The starting design is a 64-residue minibinder that lays its third helix across a fungal gamma-glutamylcyclotransferase, with its second helix alongside and its C-terminal tail tucked against the target. The structures here are computed, and every effect on binding comes from a model's scoring of the interface, not from measurement.

The target: MSDDIHWYFAYGSNMLEEVFVKRRKIQPRKYEIAAINTHTLCFNVMGVPYTDPAMGGIRLREEQEIPVYGVAYQLTSEDMHRVILTEGGGIAYNTATLTATLQRDGSSISVTTLVARHQVDRSWERLPSQRYMGLLIRGAHEKSLPIEYQERMVSQPTFEPTSSLRFRLG

The starting binder: MKPVKEFKKLLREAKKNGADAEEYALAHQNYIARLKREGIELSEREQKAIERLFLDFLFANYPH

This is the structural model for those sequences.
Amino acid sequence: MSDDIHWYFAYGSNMLEEVFVKRRKIQPRKYEIAAINTHTLCFNVMGVPYTDPAMGGIRLREEQEIPVYGVAYQLTSEDMHRVILTEGGGIAYNTATLTATLQRDGSSISVTTLVARHQVDRSWERLPSQRYMGLLIRGAHEKSLPIEYQERMVSQPTFEPTSSLRFRLG
Amino acid sequence: MKPVKEFKKLLREAKKNGADAEEYALAHQNYIARLKREGIELSEREQKAIERLFLDFLFANYPH
Repeated sequence: MSDDIHWYFAYGSNMLEEVFVKRRKIQPRKYEIAAINTHTLCFNVMGVPYTDPAMGGIRLREEQEIPVYGVAYQLTSEDMHRVILTEGGGIAYNTATLTATLQRDGSSISVTTLVARHQVDRSWERLPSQRYMGLLIRGAHEKSLPIEYQERMVSQPTFEPTSSLRFRLG
Repeated sequence: MKPVKEFKKLLREAKKNGADAEEYALAHQNYIARLKREGIELSEREQKAIERLFLDFLFANYPH
């Protein structure tokens, strides 16, 4: 079988080993810390109503915005397919091929990542939940993403549902 | 039983049984295949509701 190696760029909860390796049971061959200089992190994918209003996405960056940082995982074609399917690819997200710059040495690689299918329409942006941001904050810390980027994540406004709404969603 | 309500019950059962992300994806694919075999066509609204239900369960447990 052809050994098709793909770089998957995670900027959300998949940055965290607990999520990506333990819960999703995906074993990357290796990983690199990277940035996509053309894009910035935003929350433009409809999440779970009343508890998690928005999931992470990326959109074209304006000059004053910090680039999105994340983890480029080197995956087999099979694991790449599993990630795309289990992330709601083709339903909530489109795949995109983008250029990422490695933190280690400044070199560029081609990565596959997930983008909202309506990323240019900023009316879809909402607040992430505290729980969801907590996964991103933990992942960014675990992988030692740049301090300025970690500070951006800690300062992200979040949505906090009422306790009665949480019970309704079950 | 309407397809949307039926699919919701299947997802709730999968969650109760500790479904992982792949099992949620398979439940969705298998349900669509079952509807096709039974000759049941979904309206556009029903298709979107089933997709929304799948995403709701998936993102609640395996957020992007």

Each candidate makes one or more swaps in the template, the best binder so far, and is compared with it.

What happens with H64R? The binder's terminal histidine hydrogen-bonds to the target's Y11, S13 and E87 and rests against Y93 and L114. The candidate is inferior by the score, and the model cannot place it reliably. A compact ring probably suits this site better than a long, charged side chain.

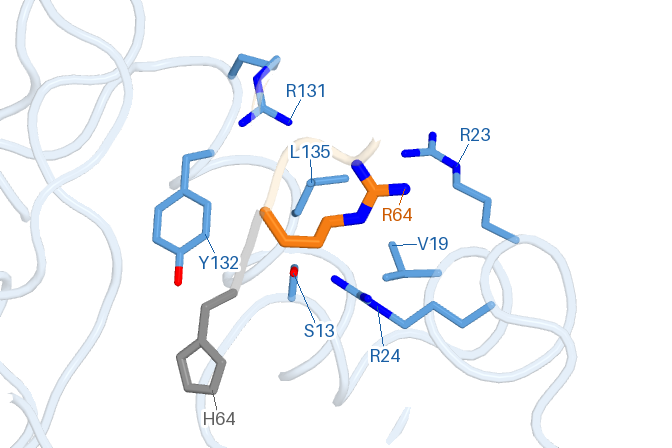
H64R near the target's S13, R24 and Y132, with the old side chain gray, the new one orange and target residues blue. Each close-up shows one of several predicted models, with close polar atoms joined by dashes; a bond that most other predictions lack is treated as absent in the text.

How does K15M/D56E/A60G fare? K15 has no lasting target contact, D56 grazes the target's G47, V48 and P49, and A60 brushes its V48 and R131. By the score this is far inferior, with no dependable pose. Glycine may loosen the third helix, though the slight original contacts explain little.

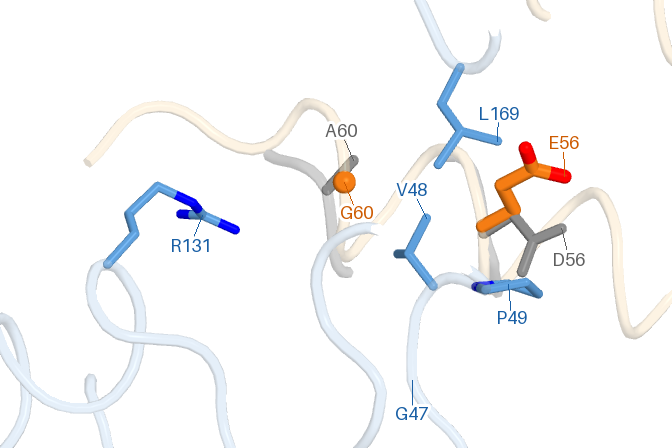
D56E and A60G, laid onto the template's pose, by the target's G47, V48, P49 and R131.

What about E22W/L55Q/F59H/P63D? E22 forms a salt bridge with the target's R82, while L55, F59 and P63 between them cover its I91, A92, M55 and Y132. The result is much inferior, and its placement is uncertain. Losing a charge pair while making three nonpolar contacts polar is a plausible cause.

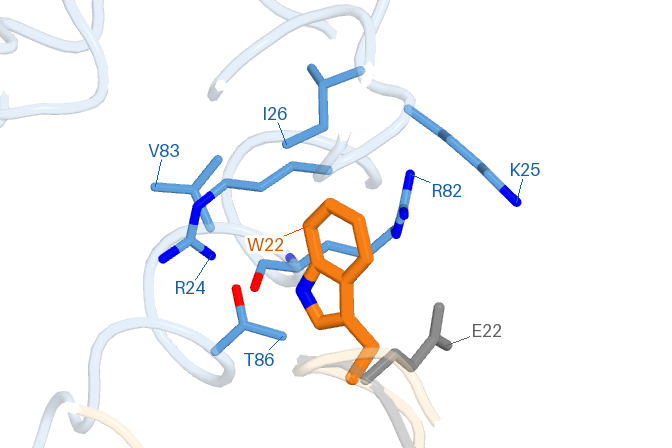
E22W, overlaid on the template's pose, among the target's R24, R82 and T86.

Where does E22M/R52E/F54D/L58F land? Besides E22's bridge, it alters R52, which hydrogen-bonds to the target backbone at M46 and G47, F54, which leans on target I91, and L58, which meets target T86 and E87. It lands far below the template, with no trustworthy pose. The new acids probably replace neither arginine's hydrogen-bond donors nor phenylalanine's nonpolar face.

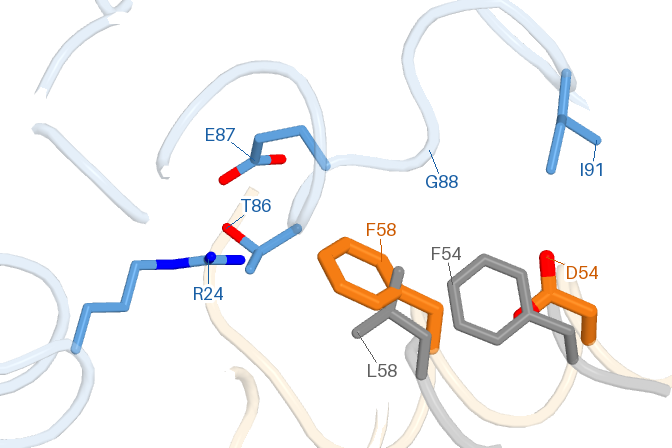
L58F and F54D, set on the template's pose, near the target's T86, E87 and I91.

And L58W alone? This leucine lies against the target's T86 and E87. Tryptophan proves greatly inferior by the score and leaves the binding mode unresolved. There is probably too little room for its double ring.

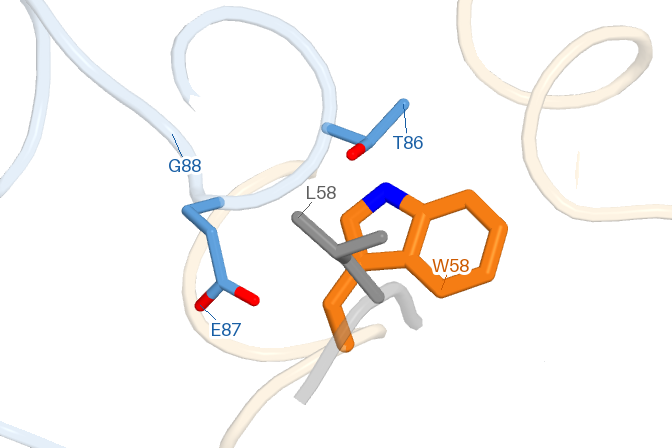
L58W, placed in the template's pose, beside the target's T86, E87 and G88.

What comes of K15Q/A25E/F54V? K15 sits clear of the target, A25 just reaches target L85, and F54 covers target I91. The score rates the candidate far inferior, and no convincing pose emerges. Glutamate may fit poorly beside a leucine, and valine may fall short of I91.

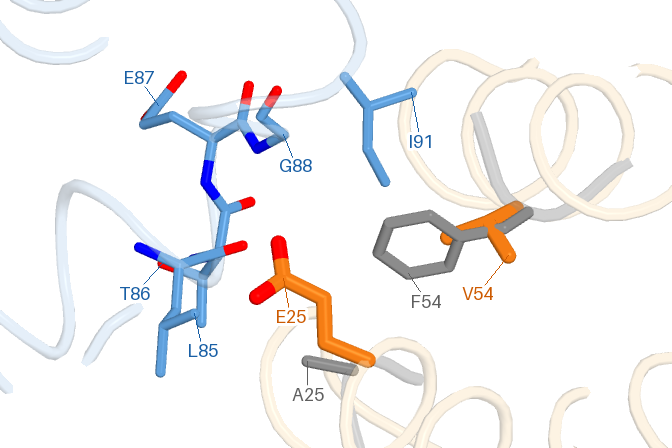
A25E and F54V, laid onto the template's pose, near the target's L85 and I91.

What does R52I do? The arginine lies along the target's M46 and donates hydrogen bonds to the backbone there and at G47. Isoleucine is inferior, with an uncertain placement. Its side chain cannot form hydrogen bonds, which suggests nonpolar contact alone is not enough here.

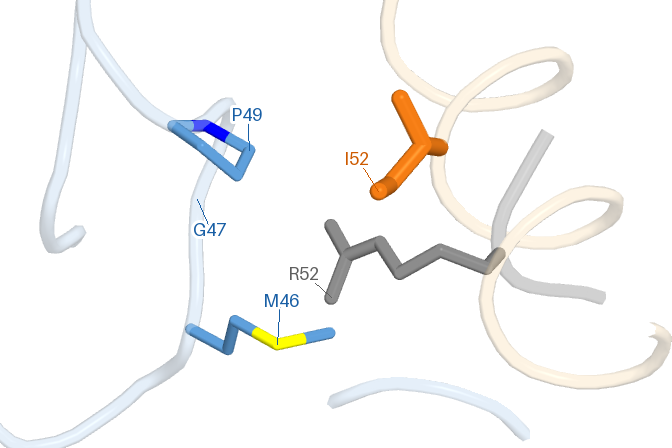
R52I by the target's M46, G47 and P49.

How about E22Q/E51D/F54L? E22 pairs with the target's R82, and E51 and F54 both touch its I91. Chemically mild as they are, the swaps come out far inferior, with no settled pose. The lost charge and the shorter reach toward I91 could both contribute.

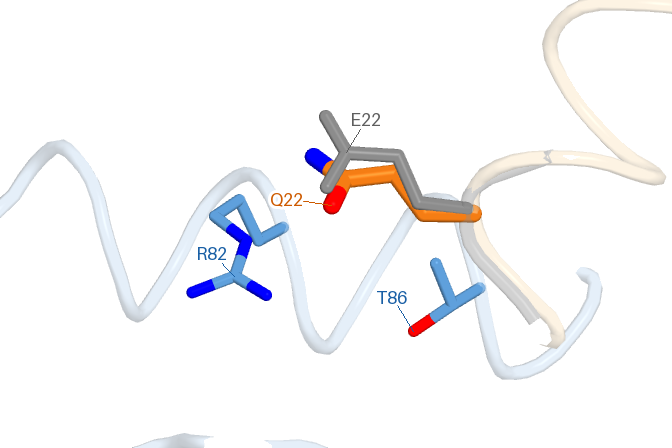
E22Q, overlaid on the template's pose, facing the target's R82 and T86.

What follows from Q29L/N61V/Y62N? Q29 skims the target's L85, N61's backbone hydrogen-bonds to target R23, and Y62 rests on target R23 and R24. This candidate is superior by the score and becomes the template. L29 now sits against L85, and V61 holds no steady contact. N62 hydrogen-bonds to the target's E87 and T86 backbone, while H64 adds a contact with target M55. The leucine pairing and the new hydrogen bonds are both plausible contributors.

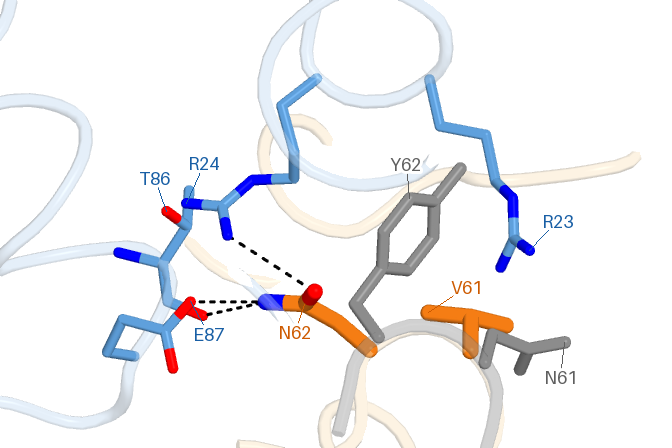
Y62N and N61V with the target's R23, R24, T86 and E87.

What is the effect of E22D/E51H/R52I/N62Q? On the target, E22 engages R82 and T86, E51 touches I91, R52 holds M46 and G47, and N62 bonds to T86 and E87. The combination is far inferior and cannot be placed with confidence. R52I already lost on its own, and a longer amide at 62 may misalign the hydrogen bonds.

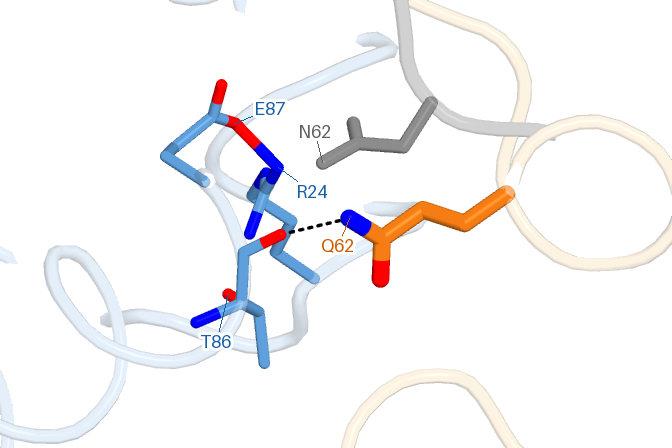
N62Q near the target's R24, T86 and E87.

How does E22W/L55V/L58Y/H64L compare? It changes E22's salt bridge, L55 at the target's I91 and A92, L58 at its T86, and H64's network around its Y11 and E87. By the score it is much inferior, lacking a reliable pose. Leucine cannot supply histidine's side-chain hydrogen bonds, and tyrosine may crowd position 58, as tryptophan seemed to.

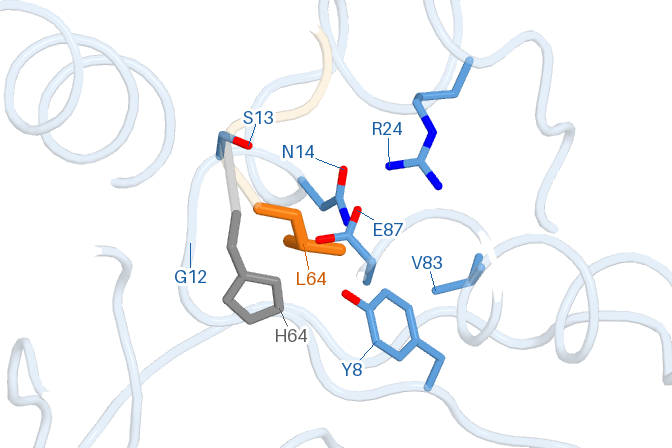
H64L, set on the template's pose, near the target's G12, S13 and E87.

What about D56T by itself? The aspartate only brushes the target's G47, V48 and P49. Threonine is superior by the score and is carried forward. It merely grazes target V48, so new contacts do not explain the gain; a small, neutral side chain may be easier to accommodate beside this nonpolar loop.

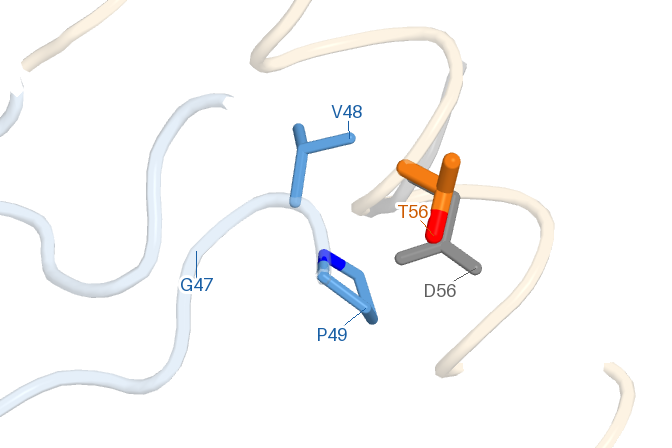
D56T next to the target's G47, V48 and P49.

Where does L29Q/I32M/F59Y/V61D come out? L29 meets target L85, I32 has no regular partner, F59 nestles among target M55, A92 and Y93, and V61 skims target R23. The candidate is far inferior, its pose in doubt. Added polarity at 29 and 59 may disturb two largely nonpolar contacts.

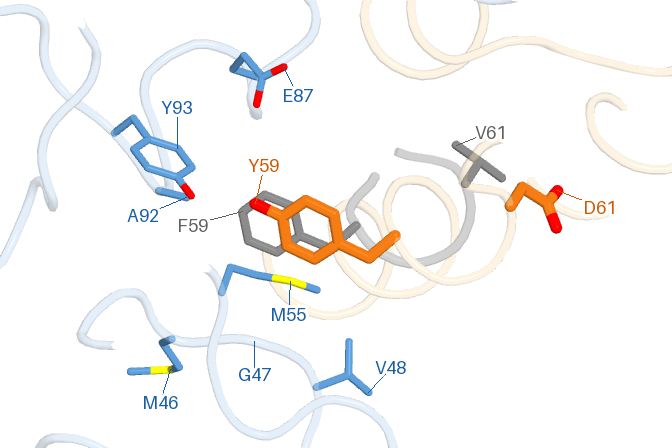
F59Y and V61D, with the target's M55, E87, A92 and Y93.

What does L29M/R52E/F59N bring? L29 covers the target's L85, R52 bonds to its G47 backbone, and F59 lies against its M55, A92 and Y93. The score marks it far inferior, and the model finds no firm placement. Putting an acid by a backbone carbonyl and removing an aromatic ring are both likely costs.

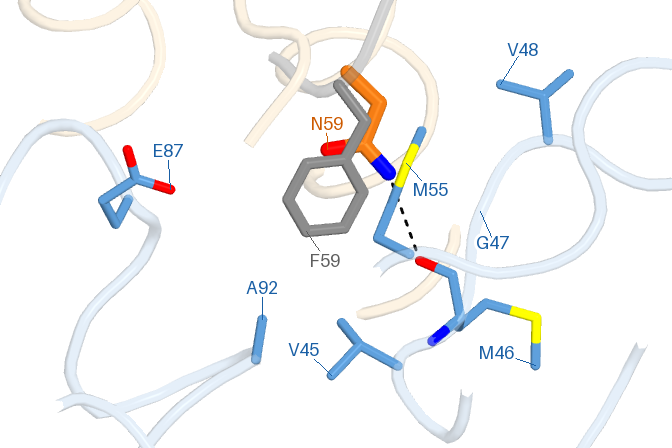
F59N among the target's V48, M55 and A92.

And L11I/E41V/L53I/F54Y? Of the four original residues, only F54 steadily touches the target, at I91. This set is superior by the score and takes over as the template. Y54 keeps a ring against I91, and the other three stay off the interface. With the contacts unchanged, the source of the gain is unclear.

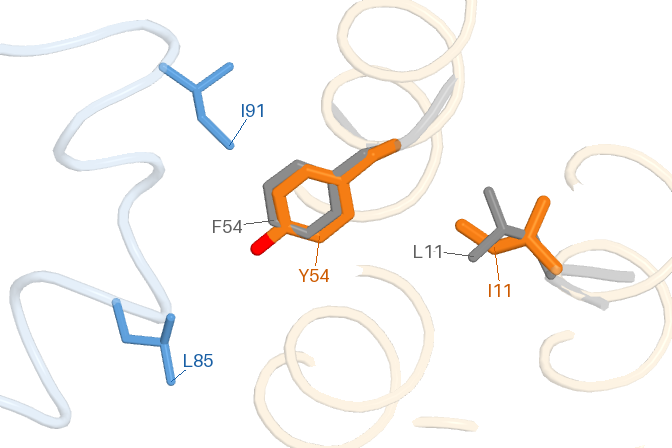
F54Y and L11I, with the target's L85 and I91.

What happens with K5E/L10I/E22D/L26K? E22 bridges to the target's R82 and touches its T86, while the others make no lasting contact. The score finds the candidate superior, so all four swaps are kept. D22 forms salt bridges with both target R24 and R82, and the rest remain off the interface. The second bridge may help, but E22D is never tested alone and also appeared in a losing set.

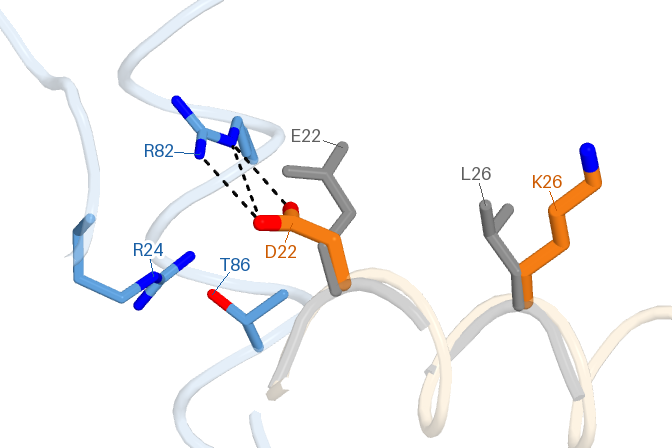
E22D and L26K, with the target's R24, R82 and T86.

How does D22Q/E51A/R52K/F59L do? On the target, D22 pairs with two arginines, E51 touches I91, R52 bonds to M46 and G47, and F59 covers M55, A92 and Y93. It is far inferior by the score, with no credible pose. Glutamine cannot form salt bridges, and each of the other swaps shrinks a contacting side chain.

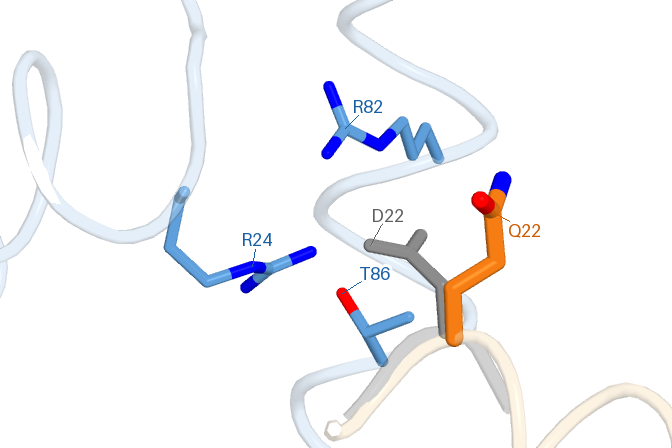
D22Q, laid onto the template's pose, by the target's R24, R82 and T86.

What of R52D/Y54R/F59Q/P63A? R52 holds the target's backbone, Y54 and F59 present rings to its I91 and M55 respectively, and P63 touches its M55 and Y132 while bonding to S13 through the backbone. The outcome is greatly inferior, and the pose is unresolved. Losing both rings, the arginine and proline's rigidity probably removes too much at once.

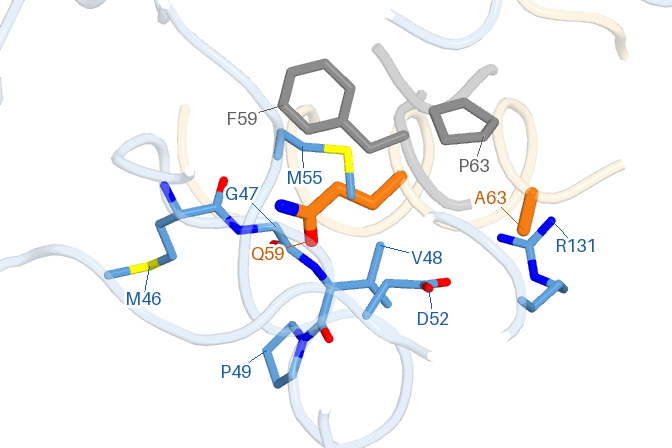
F59Q and P63A, overlaid on the template's pose, near the target's V48, M55 and R131.

The best design is the template left by K5E/L10I/E22D/L26K, which also carries Q29L/N61V/Y62N, D56T and L11I/E41V/L53I/F54Y. It is far superior to the start by the score, and its predicted interface is confident.

Its sequence: MKPVEEFKKIIREAKKNGADADEYAKAHLNYIARLKREGIVLSEREQKAIERIYLTFLFAVNPH

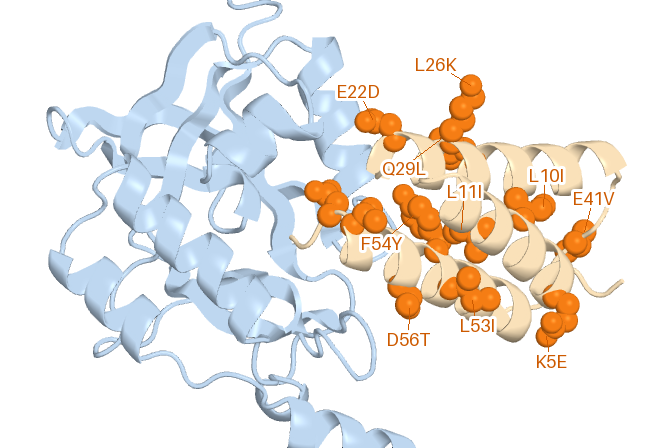
The whole final complex, with the target pale blue, the binder pale orange and side chains that differ from the start as orange spheres.

For this target, the predictions favor a nonpolar core framed by specific polar contacts. Single swaps give the clearest evidence, supporting histidine at binder position 64 for the site around target Y11 and E87, arginine at 52 for the target backbone at M46 and G47, leucine over tryptophan at 58, and threonine over aspartate at 56.

Grouped swaps suggest the rest. The binder's L29 covers target L85, while an aromatic ring at 54, L55, F59 and P63 cover the target's I91, A92, Y93, M55 and Y132. An acid at 22 meets the target's arginines, and a short amide at 62 reaches its T86 and E87. The predictions argue against adding charge or amides to that core, crowding position 58, neutralizing position 22, or giving up the side-chain hydrogen bonds at 52 and 64.